# Substitutions in a minibinder against ribosomal protein bS6

The target is bacterial small ribosomal subunit protein bS6.

Target sequence: MIRKYEACILIDPGLDHSELEEEINNILEILKSSGTNVVHHELWGRRTLMYPIKKKNEGYYYLFHFETTPDTLKKINDGLKHREKVLRTLILNIKEFPEFTKNGESESQ

Starting binder sequence: MDEEEARNRIAAIQFILASAGPGGRFSPSQLETARMHAERAEEILREAPLPEELRARLEEALRQLEEAIRKNQ

All structures and binding effects here are computed, not measured.

## 1. Alanine 20 to glutamate

The starting design is the first template. Its loop residue Ala20, which makes a backbone hydrogen bond to target Arg47, becomes glutamate. The mutant's engagement with the target likely fades, so the template stays.

Glu20 keeps the bond but forms no salt bridge with the arginine. Elsewhere, binder Met36 gains target Pro98, and binder Glu32 is no longer close to the like charge of target Glu99. These contacts do not explain the decline.

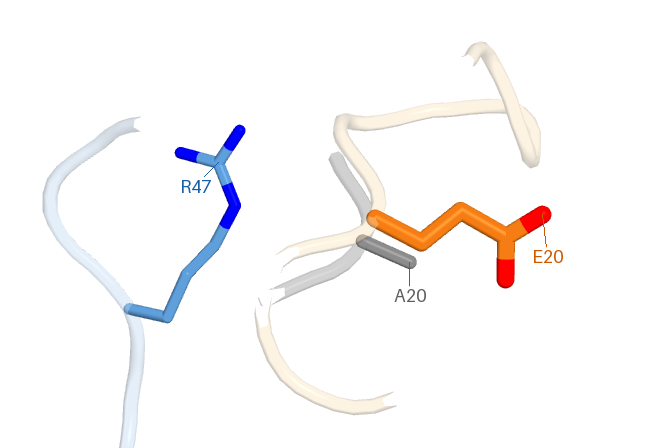
Alanine 20 to glutamate beside target Arg47, with the old side chain gray, the new one orange and the target blue. Dashes in these pictures mark polar contacts in a single prediction; some don't hold up in repeat predictions, and the text doesn't count them.

## 2. Glutamate 32 to alanine

Binder Glu32, in helix 2, rests against target Pro98, Glu99 and Phe100 and hydrogen-bonds to the Glu99 backbone. Alanine here is predicted to improve binding, and this mutant becomes the template.

Ala32 keeps only Phe100, while binder Ala12 gains target Leu92 and binder Met36 gains target Pro98. Removing a negative charge beside Glu99 probably outweighs the lost hydrogen bond.

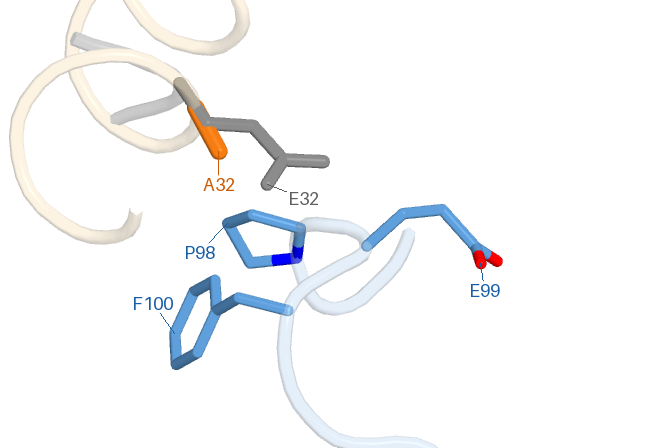
Glutamate 32 to alanine, with target Pro98, Glu99 and Phe100.

## 3. Glycine 21 to tyrosine and alanine 32 to tyrosine

Gly21, in the binder's loop, grazes target Arg47, and binder Ala32 lies against target Phe100. With tyrosine at both, the mutant is expected to associate far less readily than the template.

Tyr21 settles against Arg47, Tyr32 trades Phe100 for target Pro98, and binder Met36 loses Pro98. The ring at 32 may displace the methionine, but either substitution could be responsible.

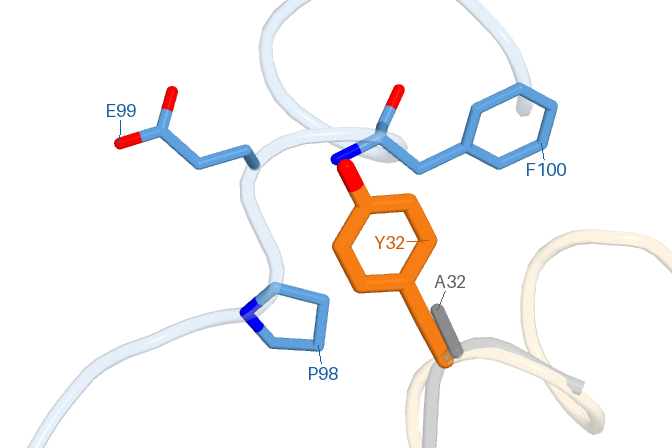
Alanine 32 to tyrosine, with target Pro98, Glu99 and Phe100.

## 4. Phenylalanine 15 to serine and alanine 20 to leucine

Binder Phe15, in helix 1, covers Cys8, Ile9, Trp44 and Tyr61 on the target's strands, while binder Ala20 bonds to target Arg47. In the model, the double mutant performs far worse than the template.

It has no reliable placement on the target, so new contacts cannot be read. Losing a large hydrophobic ring is a plausible cause, though the leucine may contribute.

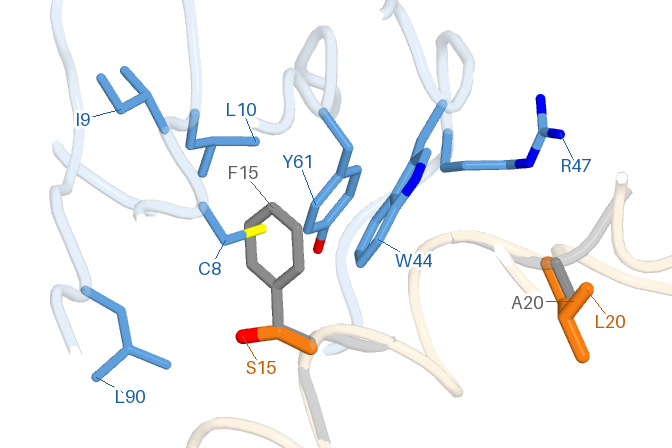
Phenylalanine 15 to serine and alanine 20 to leucine, with target residues including Cys8, Trp44, Arg47 and Tyr61.

## 5. Glutamine 14 to glutamate and alanine 18 to glycine

In binder helix 1, Gln14 has no lasting target contact and Ala18 leans on target Tyr61. This mutant's engagement likely intensifies, and both substitutions join Ala32 in the template.

Glu14 just brushes target Tyr51, and Gly18 skims target Arg47 and Tyr61. Glycine may leave more room for Tyr61, but these faint contacts explain little, and neither substitution can take sole credit.

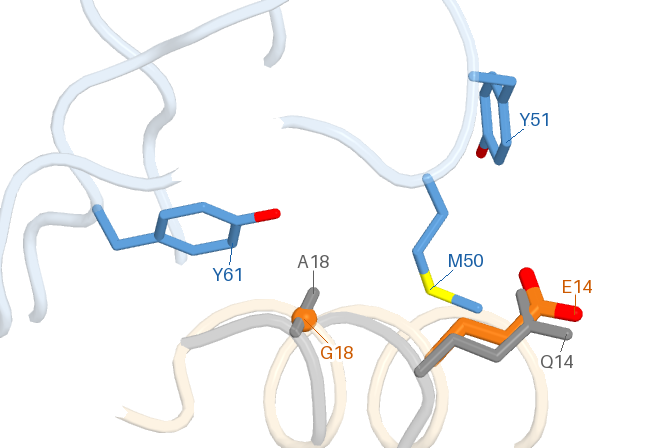
Alanine 18 to glycine and glutamine 14 to glutamate, with target Met50, Tyr51 and Tyr61.

## 6. Alanine 12 to asparagine and alanine 20 to aspartate

Binder Ala12, in helix 1, sits on target Leu92, and binder Ala20 holds its backbone bond to target Arg47. Together the substitutions are predicted to make binding much worse.

The binder shifts. Asn12 only grazes target Cys8, Leu90 and Leu92, and Asp20 loses the Arg47 bond, as does binder Ser19. Binder Ala11 and Phe15 lose target Leu90 and Ile9, respectively. A polar amide may suit this hydrophobic patch poorly, though the aspartate could also drive the shift.

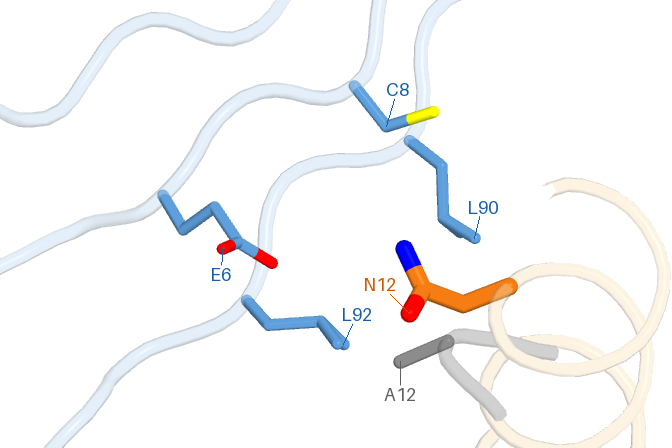
Alanine 12 to asparagine, with target Glu6, Cys8, Leu90 and Leu92.

## 7. Alanine 20 to histidine

Binder Ala20, bonded to target Arg47, now becomes histidine. The mutant is expected to associate less readily than the template.

The backbone bond survives, so the contacts give no explanation. Since glutamate also fares worse, the loop may prefer a small residue here.

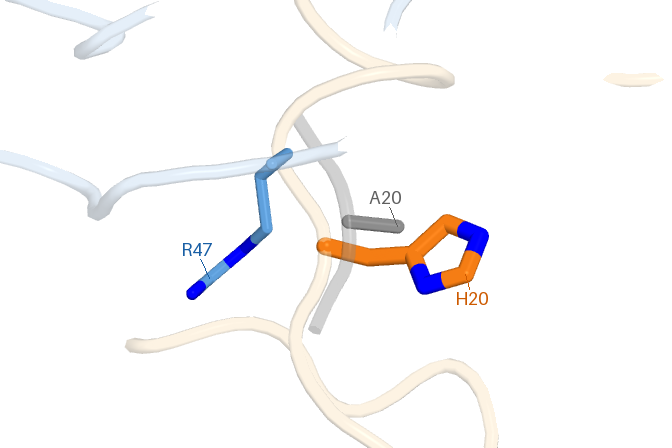
Alanine 20 to histidine, with target Arg47.

## 8. Glycine 18 to glutamine

Binder Gly18 lightly touches target Arg47 and Tyr61. The glutamine mutant's predicted performance is worse than the template's.

Gln18 both presses against Tyr61 and hydrogen-bonds to it. Added contacts need not help: fitting a long, flexible side chain here may cost more than they return.

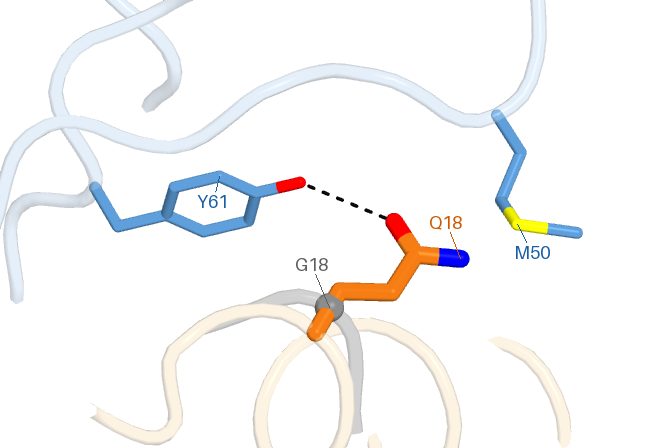
Glycine 18 to glutamine, with target Met50 and Tyr61.

## 9. Phenylalanine 15 to alanine

In the current template, Phe15 contacts target Cys8, Ile9 and Tyr61. With alanine in its place, engagement likely weakens.

Ala15 scarcely reaches target Cys8, Tyr61 and Leu90, and binder Ala12 loses target Leu92. This single substitution suggests that the ring supplies hydrophobic coverage that a methyl group cannot.

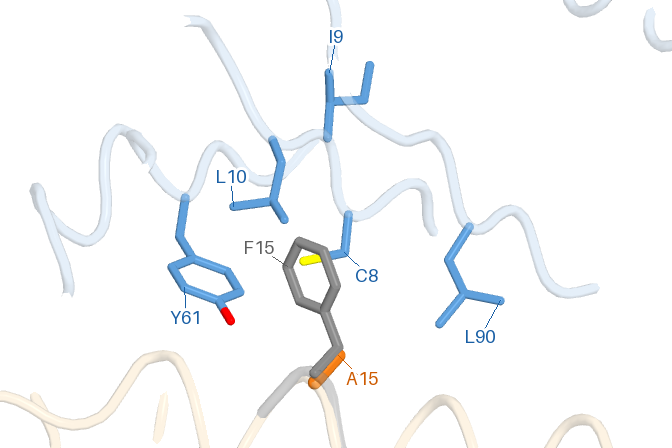
Phenylalanine 15 to alanine, with target Cys8, Ile9, Leu10, Tyr61 and Leu90.

## 10. Asparagine 8 to glycine

Binder Asn8, in helix 1, rests on target Leu92. Glycine is predicted to leave binding about the same, and the template keeps asparagine.

Gly8 makes only glancing contact with target Leu90 and Leu92, so the asparagine's packing probably contributes little.

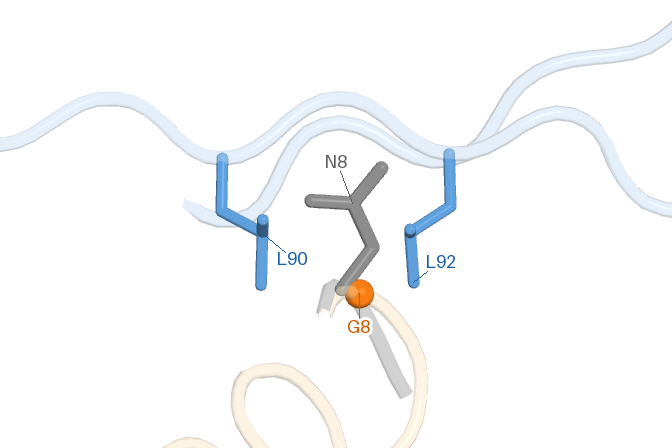
Asparagine 8 to glycine, with target Leu90 and Leu92.

## 11. Asparagine 8 to tyrosine and alanine 20 to leucine

Binder Asn8 touches target Leu92, and binder Ala20 bonds to target Arg47. With both replaced, the mutant is expected to associate less readily than the template.

Tyr8 spans target Leu90 and Leu92, and Leu20 keeps the backbone bond, so the contacts reveal no defect. A penalty for bulk at 20 would fit earlier mutants, but the tyrosine cannot be cleared.

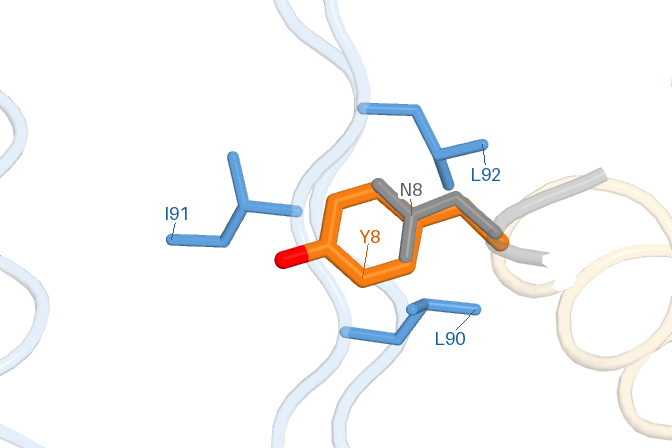
Asparagine 8 to tyrosine, with target Leu90, Ile91 and Leu92.

## 12. Proline 28 to glutamate

Binder Pro28, in helix 2, only brushes target Phe100. The glutamate mutant is modelled as performing on par with the template, which stays unchanged.

Glu28 finds no consistent partner on the target, suggesting a peripheral position.

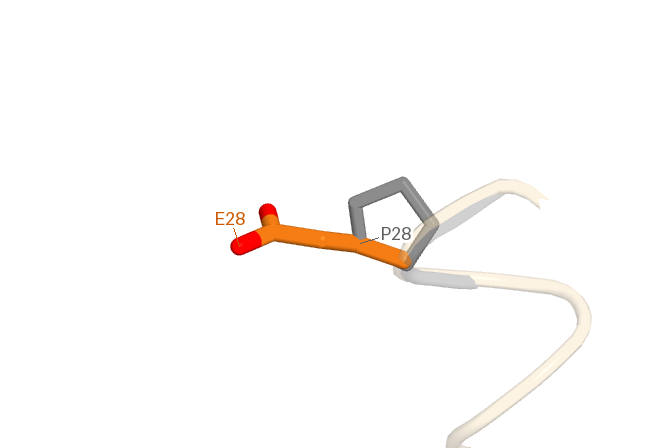
Proline 28 to glutamate, with no target residue near enough to draw.

## 13. Phenylalanine 15 to leucine and serine 29 to glutamine

Binder Phe15 covers target Cys8, Ile9 and Tyr61. Binder Ser29, in helix 2, hydrogen-bonds to target Glu42 and Trp44 and touches Phe100. The double mutant's engagement likely fades sharply.

Leu15 now meets target Cys8, Leu10, Arg88 and Leu90. Gln29 lies against target Glu42, Leu63 and Phe100, exchanging both hydrogen bonds for one to His65. Binder Ala12 and Ala32 lose their packing. The lost ring, the lost serine bonds or both may be to blame.

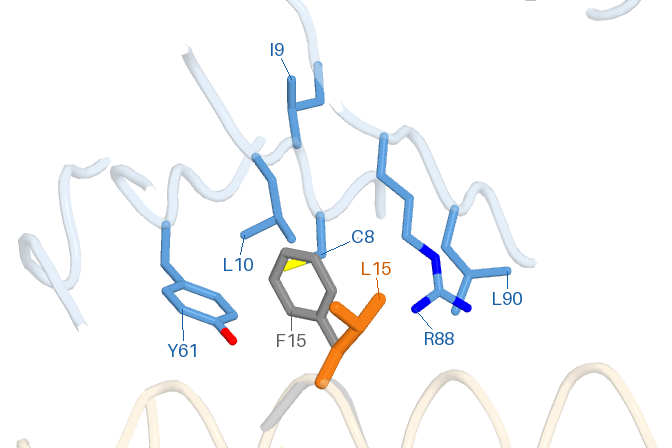
Phenylalanine 15 to leucine, with target Cys8, Ile9, Leu10, Tyr61, Arg88 and Leu90.

## 14. Serine 19 to isoleucine

Binder Ser19, in helix 1, nestles against target Trp44 and Tyr61 and makes a backbone hydrogen bond to Arg47. Isoleucine is predicted to make binding far worse.

Ile19 retains all three contacts, but binder Ala20 loses its bond to Arg47, binder Ser29 its bond to Trp44, and binder Ala12 its contact with target Leu92. The bulkier, branched side chain probably wedges the surfaces apart.

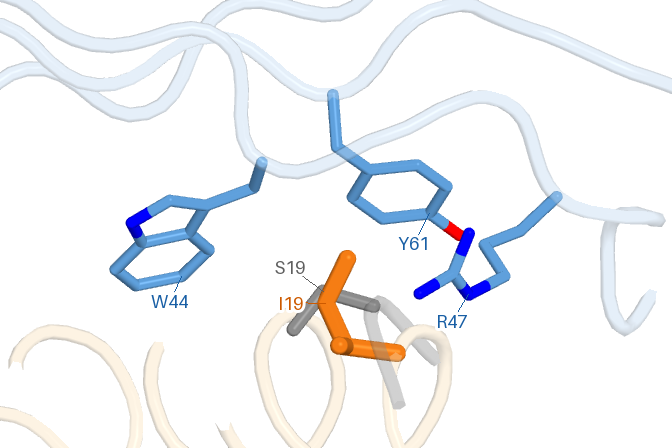
Serine 19 to isoleucine, with target Trp44, Arg47 and Tyr61.

## 15. Leucine 31 to phenylalanine and alanine 68 to valine

Neither Leu31 in binder helix 2 nor Ala68 in helix 3 has a stable target contact. The mutant is expected to associate about as readily as the template and is not carried forward.

Phe31 and Val68 also stay out of the interface, which probably explains the tolerance.

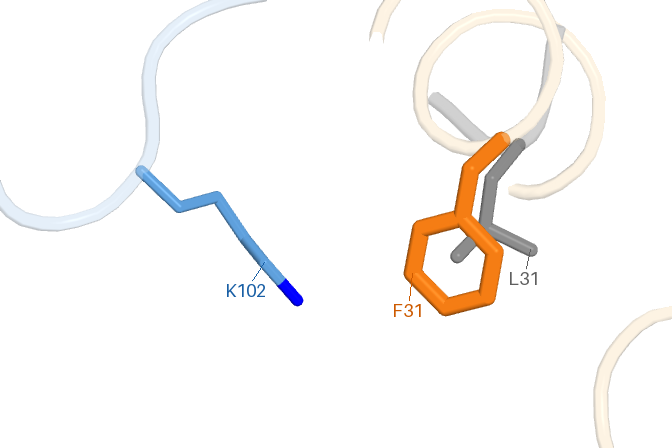
Leucine 31 to phenylalanine, with target Lys102.

## 16. Glycine 21 to alanine and histidine 37 to leucine

Binder Gly21 grazes target Arg47, and His37, in binder helix 2, hydrogen-bonds to target Glu6. In the model, this mutant performs worse than the template.

Ala21 still grazes Arg47, while Leu37 trades the bond for contact with target Leu92. Binder Phe15 gains target Arg88 and Leu90, binder Ala11 and Ala12 lose their packing, and binder Ala32 moves from target Phe100 to Pro98. The lost bond may matter, as may the loop's reduced flexibility.

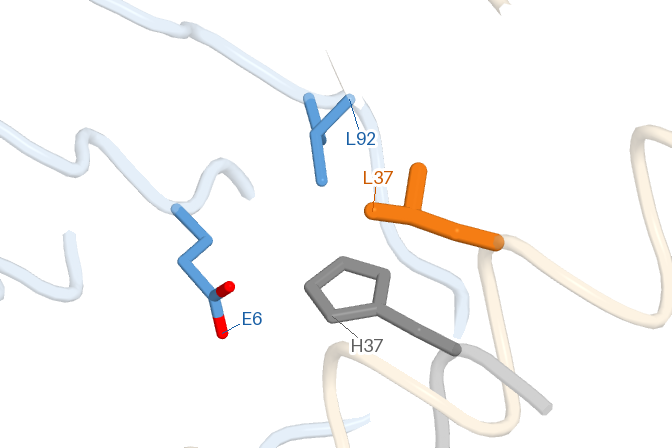
Histidine 37 to leucine, with target Glu6 and Leu92.

## 17. Isoleucine 16 to valine

Binder Ile16, in helix 1, lies against target Trp44. With valine, engagement likely strengthens, and the mutant becomes the template.

Val16 touches the same tryptophan, so the contacts do not explain the gain. Being one carbon smaller may allow an easier fit.

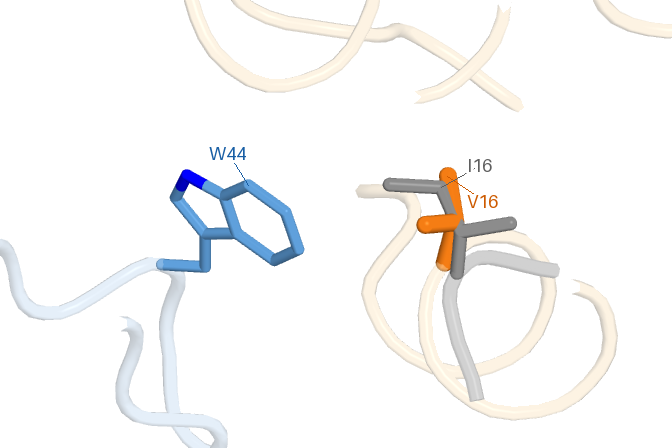
Isoleucine 16 to valine, with target Trp44.

## 18. Glutamine 30 to isoleucine

Binder Gln30, in helix 2, also rests on target Trp44. The isoleucine mutant is expected to associate less readily than the template.

Ile30 keeps that contact, leaving the cause unclear. Branching near the backbone may fit less well than flexible glutamine.

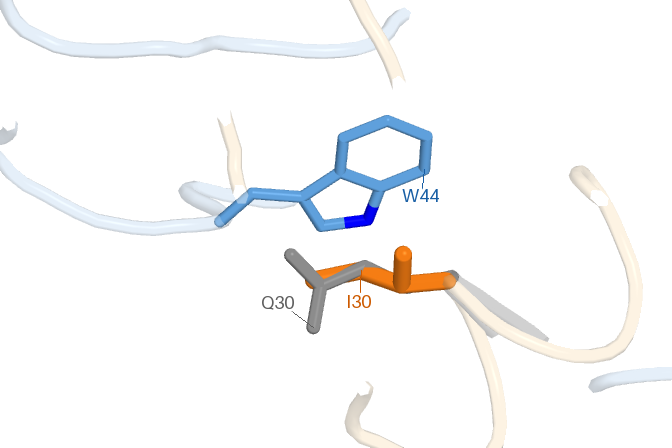
Glutamine 30 to isoleucine, with target Trp44.

## The best design and what the predictions favor

Mutant 17 is the best overall, carrying glutamine 14 to glutamate, isoleucine 16 to valine, alanine 18 to glycine and glutamate 32 to alanine. It is predicted to bind far better than the starting design, with a confidently modelled interface.

Final binder sequence: MDEEEARNRIAAIEFVLGSAGPGGRFSPSQLATARMHAERAEEILREAPLPEELRARLEEALRQLEEAIRKNQ

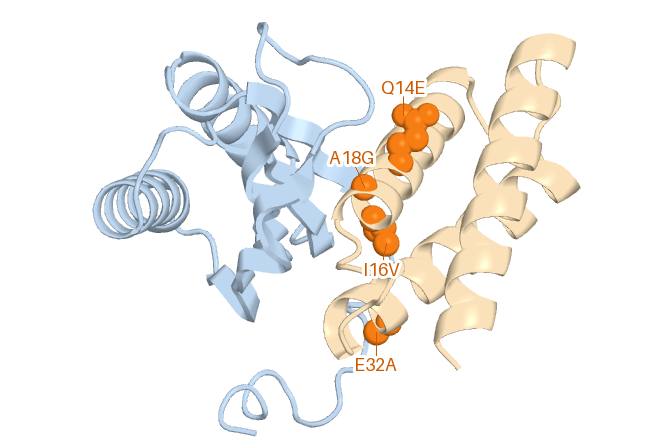
The final complex, with the target pale blue, the binder pale orange and side chains that differ from the start as orange spheres.

The predictions favor a binder that covers the target's strands with one large ring, Phe15, surrounded by small side chains. Binder Ala11 and Ala12 lie on target Leu90 and Leu92, and binder Val16 and Ser19 fit against target Trp44. Small residues are also favored at binder position 18, beside target Tyr61, and at 20, which makes a backbone bond to target Arg47.

In binder helix 2, the favored design keeps Ser29 bonded to target Glu42 and Trp44, and His37 bonded to target Glu6, though neither was changed alone. Binder position 30 prefers glutamine to isoleucine, and 32 is best small and uncharged. Binder Thr33 and Met36 add packing and binder Glu43 forms a salt bridge with target Lys95, all untested.

The predictions argue against a negative charge beside target Glu99, removing the ring at binder position 15, and added bulk at binder positions 18 to 20, even when it brings new contacts.